User: The target is a DUF3263 domain-containing protein from Arthrobacter.

Target sequence: MISERDQQRRTCAAFRQTSLSLYELWLRYVGLGGNAGEEEVDAYLYSSLLLPAFERDMLAHAVNEFIAEQPAPPRAPYSGEGRGGS

Starting nanobody, numbered sequentially along the chain: QVQLVESGGGVVQPGRSLRLSCAASGSTSSINNMGWYRQAPGKQRELVASIRIDSGTTNYADSVKGRFTISRDNSKNTMYLQMNSLKPEDTAVYYCYAVSMYRSGGLFTLLGEYWGQGTQVTVSS

Backbone model:
């Protein structure tokens, strides 16, 4: 089990790699059933407020759902990809 | 499994009201949270309002606070969105949404996320 601080840091890091605004993250979190207000989520992500584990997990899930919605990174092609000549 | 069916969308003039309904069927006893999302052309889907089944606690997007009211009729497994003082900016497809999850020892387990087919709301003169 990770610490509360470790979860906060890693969730914030993941969130900052996304194109989500704080408001957009908060809306997704509320859509899952989250109880914290936007200001409380802001305070949690920047280490000024602790949230109960269930709330932290819902925030993490909201970030991860958005990440899963993004296009996969480009893959390097094999020589046979495409239809070899038209 | 949960099926959601929306109704009540339509075309209305600015300043008027509409009431959306969402009927839930199937394994509805496992639903923890319900709500309404909307998606306008060229925009990301956004939460409009939500209601927690256990507490009745509601949340609203800032853009609709004071104008929209989410409610639920437990006896009919039906959720409503009362939309007053409608603006052209409210034009979108509105989707009913439900979440089933389990909470044990502070742990989060998502059992399912369910979406309705969507109902069009158009606010225009």
């Amino acid at each position: 089990m990770i610490s509360e601080r470790d979860q906060q840091r890693r969730t914030c890091a993941a969130f900052r790699q996304t194109s989500l605004s704080l408001y957009e993250l908060w809306l997704r979190y509320v859509g899952l059933g989250g109880n914290a207000g936007e200001e409380e989520v802001d305070a949690y992500l920047y280490s000024s407020l602790l949230l109960p584990a269930f709330e932290r997990d819902m925030l993490a899930h909201a970030v991860n759902e958005f990440i899963a919605e993004q296009p996969a990174p480009p893959r390097a092609p094999y020589s046979g990809e495409g239809r070899g000549g038209s | 499994q949960v099926q959601l069916v929306e109704s009540g969308g339509g075309v209305v003039q600015p300043g008027r009201s509409l009431r959306l309904s969402c009927a839930a069927s199937g394994s509805t006893s496992s639903i923890n949270n319900m709500g309404w999302y909307r998606q306008a052309p060229g925009k990301q889907r956004e939460l409009v309002a939500s209601i927690r089944i256990d507490s009745g606690t509601t949340n609203y997007a800032d853009s609709v606070k004071g104008r929209f009211t989410i409610s639920r009729d437990n006896s009919k497994n039906t959720m409503y969105l009362q939309m007053n003082s409608l603006k052209p900016e409210d034009t979108a497809v509105y989707y009913c949404y439900a979440v089933s999850m389990y909470r044990s020892g502070g742990l989060f387990t998502l059992l399912g996320e369910y979406w309705g087919q969507g109902t069009q709301v158009t606010v225009s003169s």

Expert: All structures and effects on binding described here are computed predictions, not laboratory measurements.

User: What do N33G in the binder's CDR1 and R103H in CDR3 do?

Expert: Together they are predicted to be damaging. Neither the starting design nor this variant docks convincingly, so contacts cannot explain why. The start remains the parent sequence.

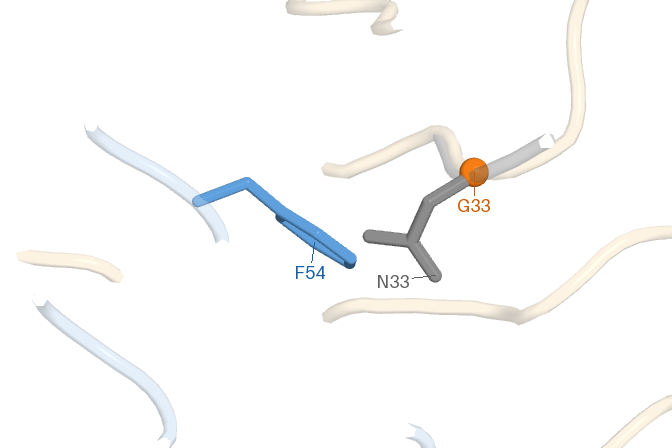
N33G near target F54 in superposed models, with the old side chain gray, the new one orange and target residues blue. The close-ups each come from a single predicted structure, whose polar contacts are dashed; the description keeps to bonds found in a majority of the models.

User: What about F108I in CDR3?

Expert: This replacement is predicted to be deleterious and is dropped. It trades an aromatic ring for a branched aliphatic group, but placement on the target stays uncertain.

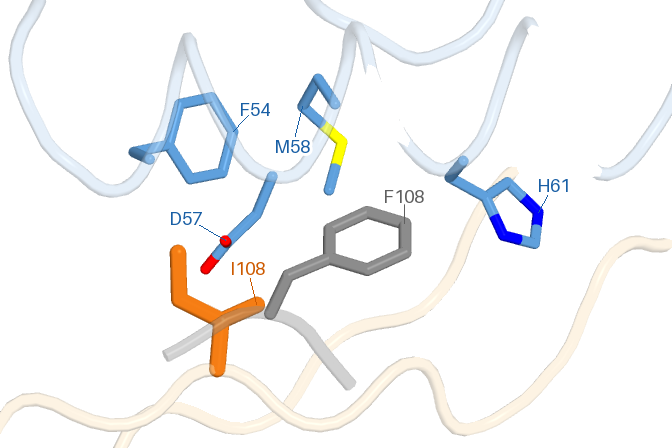
F108I with target F54, D57, M58 and H61.

User: And R52L in CDR2 with V99Q in CDR3?

Expert: The pair is predicted to be damaging and is not kept. One position loses a charge and the other becomes polar, with no reliable pose to interpret.

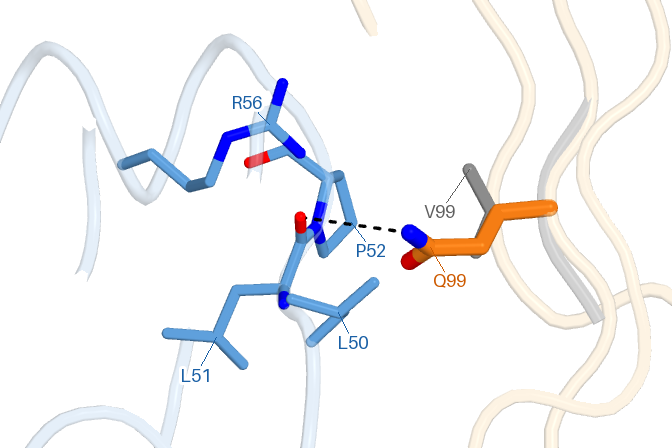
V99Q in superposed models, near target L50, L51, P52 and R56.

User: How does R52F with R103M fare?

Expert: This variant is predicted to be deleterious. Exchanging both arginines for hydrophobic residues leaves the binding mode unresolved, and the parent sequence stays.

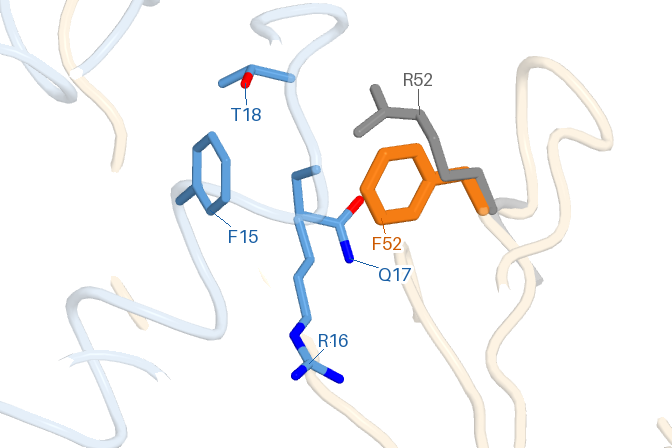
R52F in superposed models, near target F15, R16, Q17 and T18.

User: What happens with R52Q plus G106N in CDR3?

Expert: These replacements are predicted to be beneficial and are carried forward. A credible pose now appears. Binder Q52 hydrogen bonds to the backbone of target G33 and to N35, while binder N106 makes a backbone-to-backbone hydrogen bond with target F54. Glutamine's amide can both donate and accept hydrogen bonds, which plausibly suits this target loop, though either replacement could be responsible.

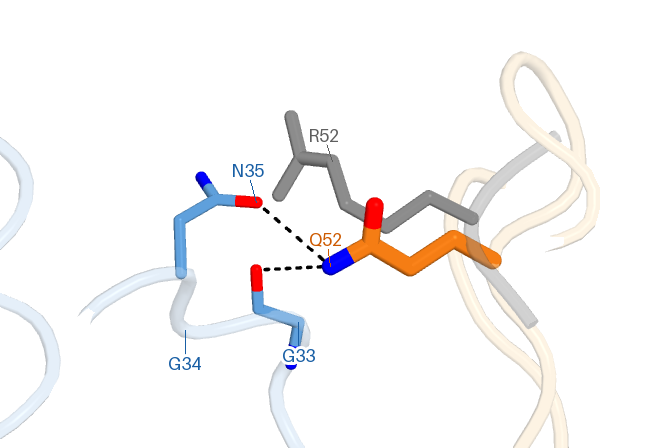
R52Q beside target G33, G34 and N35.

User: What does L110K in CDR3 do?

Expert: It is predicted to be advantageous and joins the parent sequence. The leucine rested against target H61, whereas the lysine forms a salt bridge with target E65, a likely source of the gain.

The pose also moves. Binder N32 gains a hydrogen bond to the backbone of target L32, and Q52 settles against target G33 and N35. Binder framework residues Q44, R45 and L47 lose their respective contacts with target F66, E69 and G31.

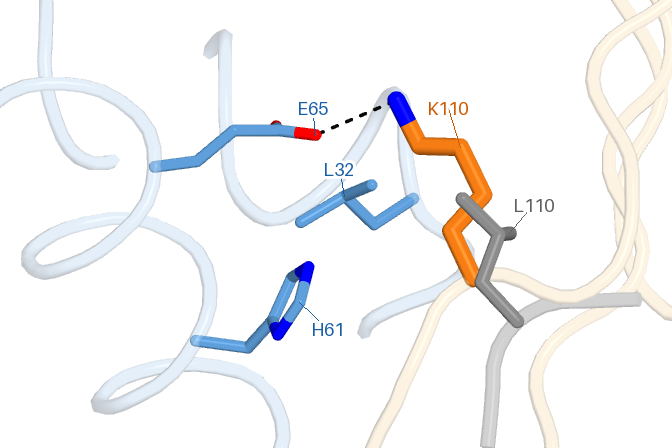
L110K in superposed models, with target L32, H61 and E65.

User: What about R103Y together with F108L?

Expert: The combination is predicted to be strongly beneficial and becomes the parent sequence. Binder R103 lay against target A53 and formed a salt bridge with D57; the tyrosine instead packs against D57 and hydrogen bonds to it. Binder F108 touched target F54, D57, M58 and H61, while the smaller leucine keeps only D57 and M58. CDR3 may fit this helix better despite the lost salt bridge, but the credit cannot be divided between the two.

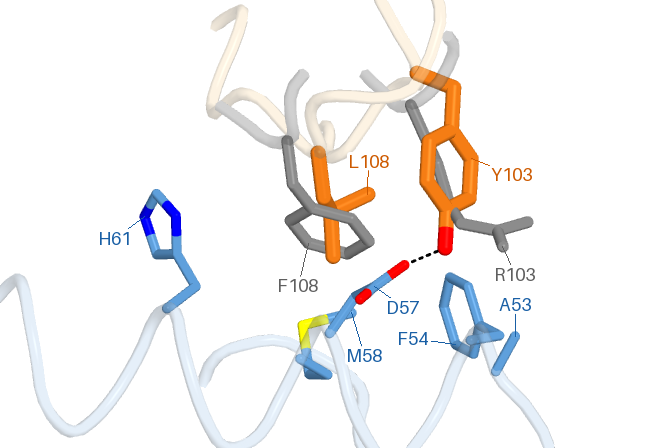
F108L and R103Y with target A53, F54, D57, M58 and H61.

User: And S50T in CDR2 with L108K?

Expert: This pair is predicted to be damaging, so the parent sequence stands. Binder S50 only grazed target V30, and the threonine packs against G31. The lysine at 108 leaves target D57 and M58 for F54. As the pose shifts, binder N33 loses its hydrogen bond to the target G31 backbone and its packing on L32 and G33, now leaning on G31. New framework contacts with target F66 and R28 apparently do not compensate.

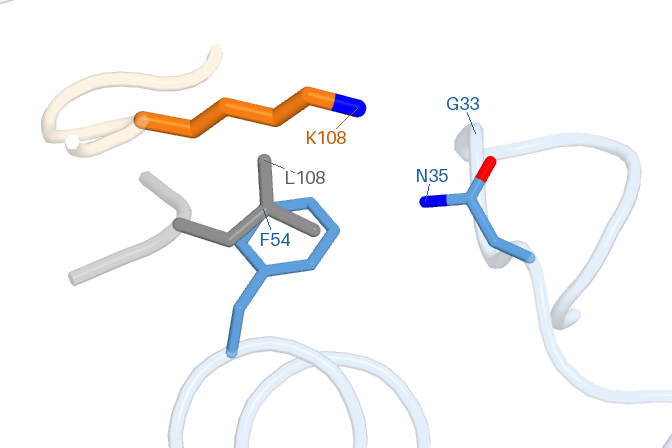
L108K in superposed models, with target G33, N35 and F54.

User: How do N33D and Y103F fare?

Expert: They are predicted to be severely deleterious and are discarded. Binder N33 hydrogen bonded to the backbone of target V30 and G31, and Y103 to target D57, but the variant has no dependable pose. Aspartate cannot donate hydrogen bonds to backbone carbonyls as asparagine can, and phenylalanine lacks tyrosine's hydroxyl. Either loss could matter.

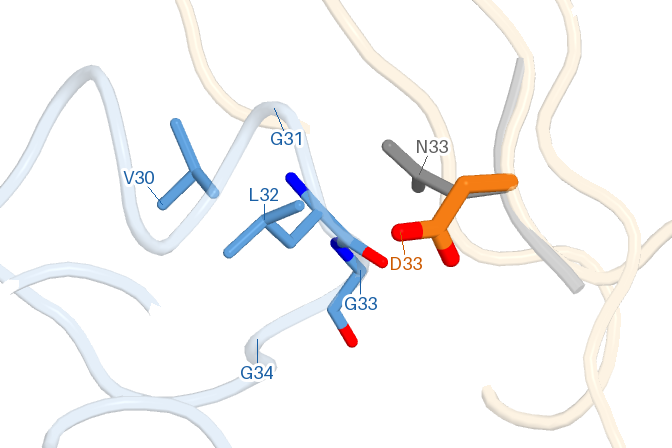
N33D in superposed models, beside target V30 through G34.

User: What is the effect of Q52R with L108I?

Expert: The variant is predicted to be highly damaging and is not adopted. Binder R52 keeps glutamine's contacts with target G33 and N35, and I108 keeps leucine's with target D57 and M58, so those contacts do not explain it. However, binder S55 and T57 both lose hydrogen bonds to target N35, while Y103 gains packing on target F54. The longer arginine may disturb how CDR2 sits around N35, though the isoleucine could also contribute.

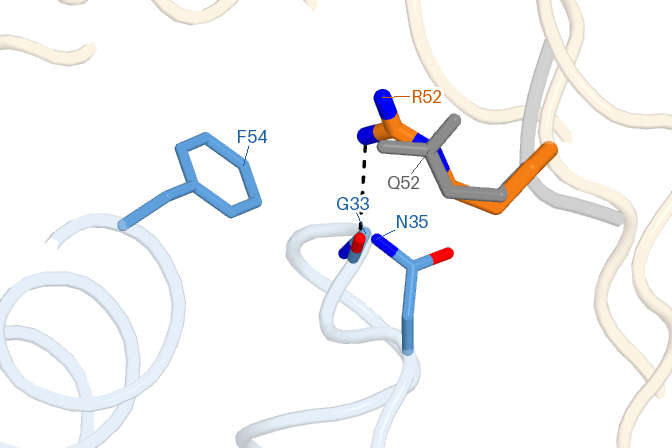
Q52R with target G33, N35 and F54.

User: What about N59Y in CDR2 with Y103S?

Expert: Together they are predicted to be strongly deleterious, and neither is kept. Binder N59 nestled against target W26 and V30, and Y103 against D57; now the docking is uncertain. Tyrosine may be too bulky at 59, and serine, despite its hydroxyl, is probably too short to stand in for Y103.

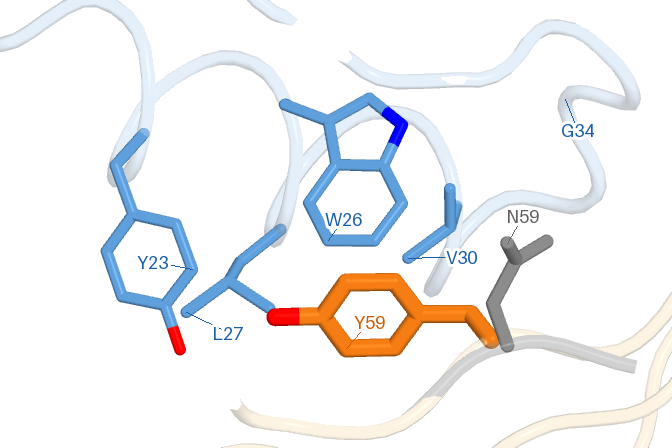
N59Y in superposed models, with target Y23, W26, L27, V30 and G34.

User: And N32L in CDR1 with L108V?

Expert: These are predicted to be very damaging, leaving the parent sequence unchanged. Binder N32 only brushed target L32, G33, F54 and M58, while L108 packed on D57 and M58. The variant finds no reliable placement. Valine may fall short of the helix, or leucine at 32 may alter CDR1.

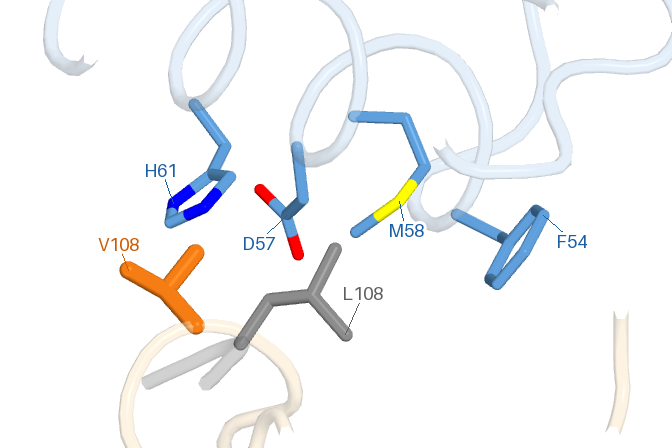
L108V with target F54, D57, M58 and H61.

User: What do N59G and Y97F, at the base of CDR3, do?

Expert: The pair is predicted to be severely deleterious and is set aside. The model no longer places the binder with confidence. Glycine removes the side chain that met target W26 and V30, whereas binder Y97 had only marginal contact with target G31. That makes position 59 the likelier cause, though Y97's hydroxyl could matter within the nanobody.

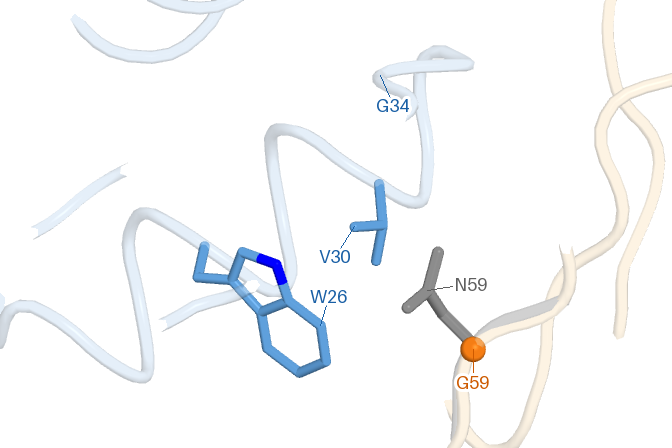
N59G in superposed models, with target W26, V30 and G34.

User: How about Y97K with L108Q?

Expert: This variant is predicted to be highly damaging and is dropped. Binder K97 skims target G31 as the tyrosine did, but Q108 makes no lasting contact where leucine met target D57 and M58. Binder N33 and T57 lose hydrogen bonds to target V30 and N35, respectively, and binder M101 leaves target H61 as L111 comes against it. Losing the nonpolar contact at 108 may loosen the wider interface, although K97 could share the blame.

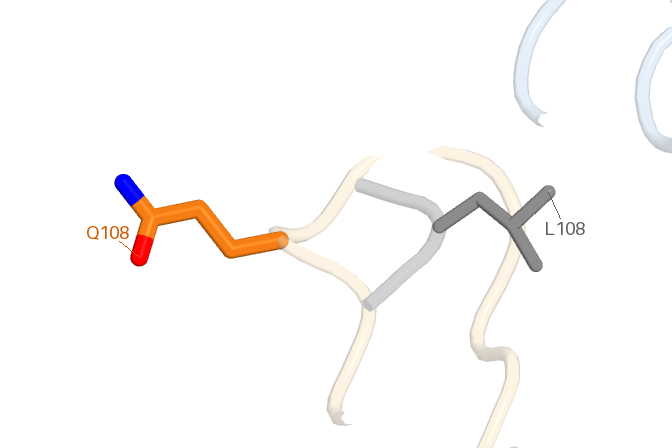
L108Q in superposed models, with no target residue near enough to draw.

User: What happens with V99I and Y103L?

Expert: They are predicted to be strongly deleterious, so the parent sequence is retained. Binder V99 packed on target L32, but the larger isoleucine only grazes G31 and L32. Leucine at 103 cannot supply the hydrogen bond to target D57 and holds no stable contact. Both changes plausibly hurt.

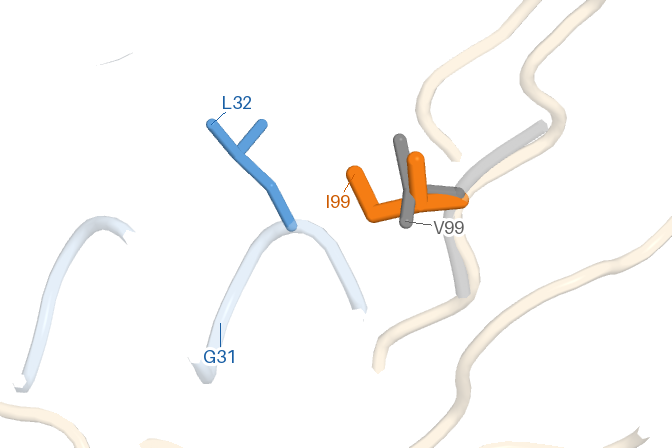
V99I beside target G31 and L32.

User: And S55T in CDR2?

Expert: It is predicted to be neutral and is not carried forward. Threonine preserves serine's hydrogen bond to target N35 and adds some packing against it. The shared hydroxyl probably matters more than the extra methyl.

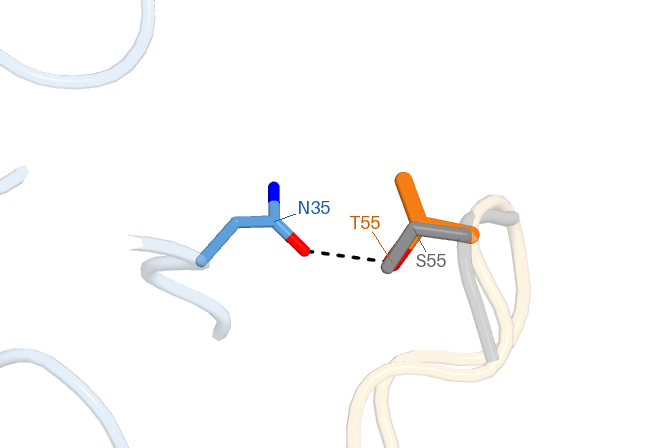
S55T beside target N35.

User: Which design is best overall?

Expert: The one carrying R52Q, R103Y, G106N, F108L and L110K. It has a confidently modelled interface and is predicted to be far better than the start.

Its sequence is: QVQLVESGGGVVQPGRSLRLSCAASGSTSSINNMGWYRQAPGKQRELVASIQIDSGTTNYADSVKGRFTISRDNSKNTMYLQMNSLKPEDTAVYYCYAVSMYYSGNLLTKLGEYWGQGTQVTVSS

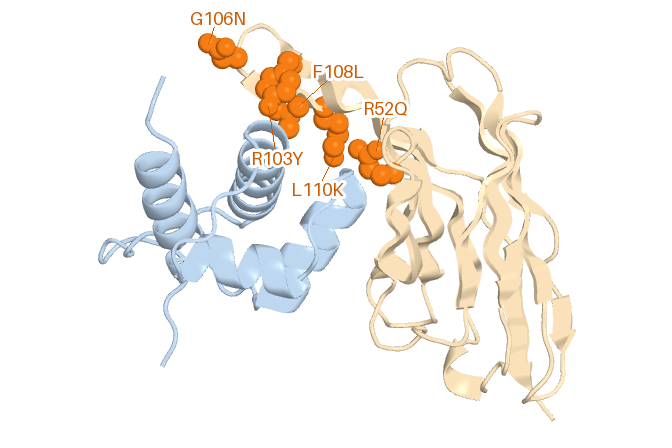
The final complex, with the target pale blue, the binder pale orange and side chains differing from the start as orange spheres.

User: What does this target want from a binder?

Expert: The predictions favor neutral polar side chains around the target's V30 to N35 stretch: amides at binder 33 and 52 to bond with its backbone, and small hydroxyl residues at 55 and 57 for N35. Serine and threonine both serve at 55. Nearby, binder V99 meets target L32, N59 meets W26 and V30, and framework L47 and D62 meet L27 and Y23.

Along the target helix bearing D57, they favor tyrosine at binder 103 for D57, leucine at 108 against D57 and M58, methionine at 101 against M58 and H61, and lysine at 110 opposite E65.

They disfavor variants that lose Y103, put a charged, polar or beta-branched residue at 108, introduce a charge at 33 or 52, or greatly change the size of residue 59. These warnings rest mostly on paired replacements, so each individual preference remains an inference.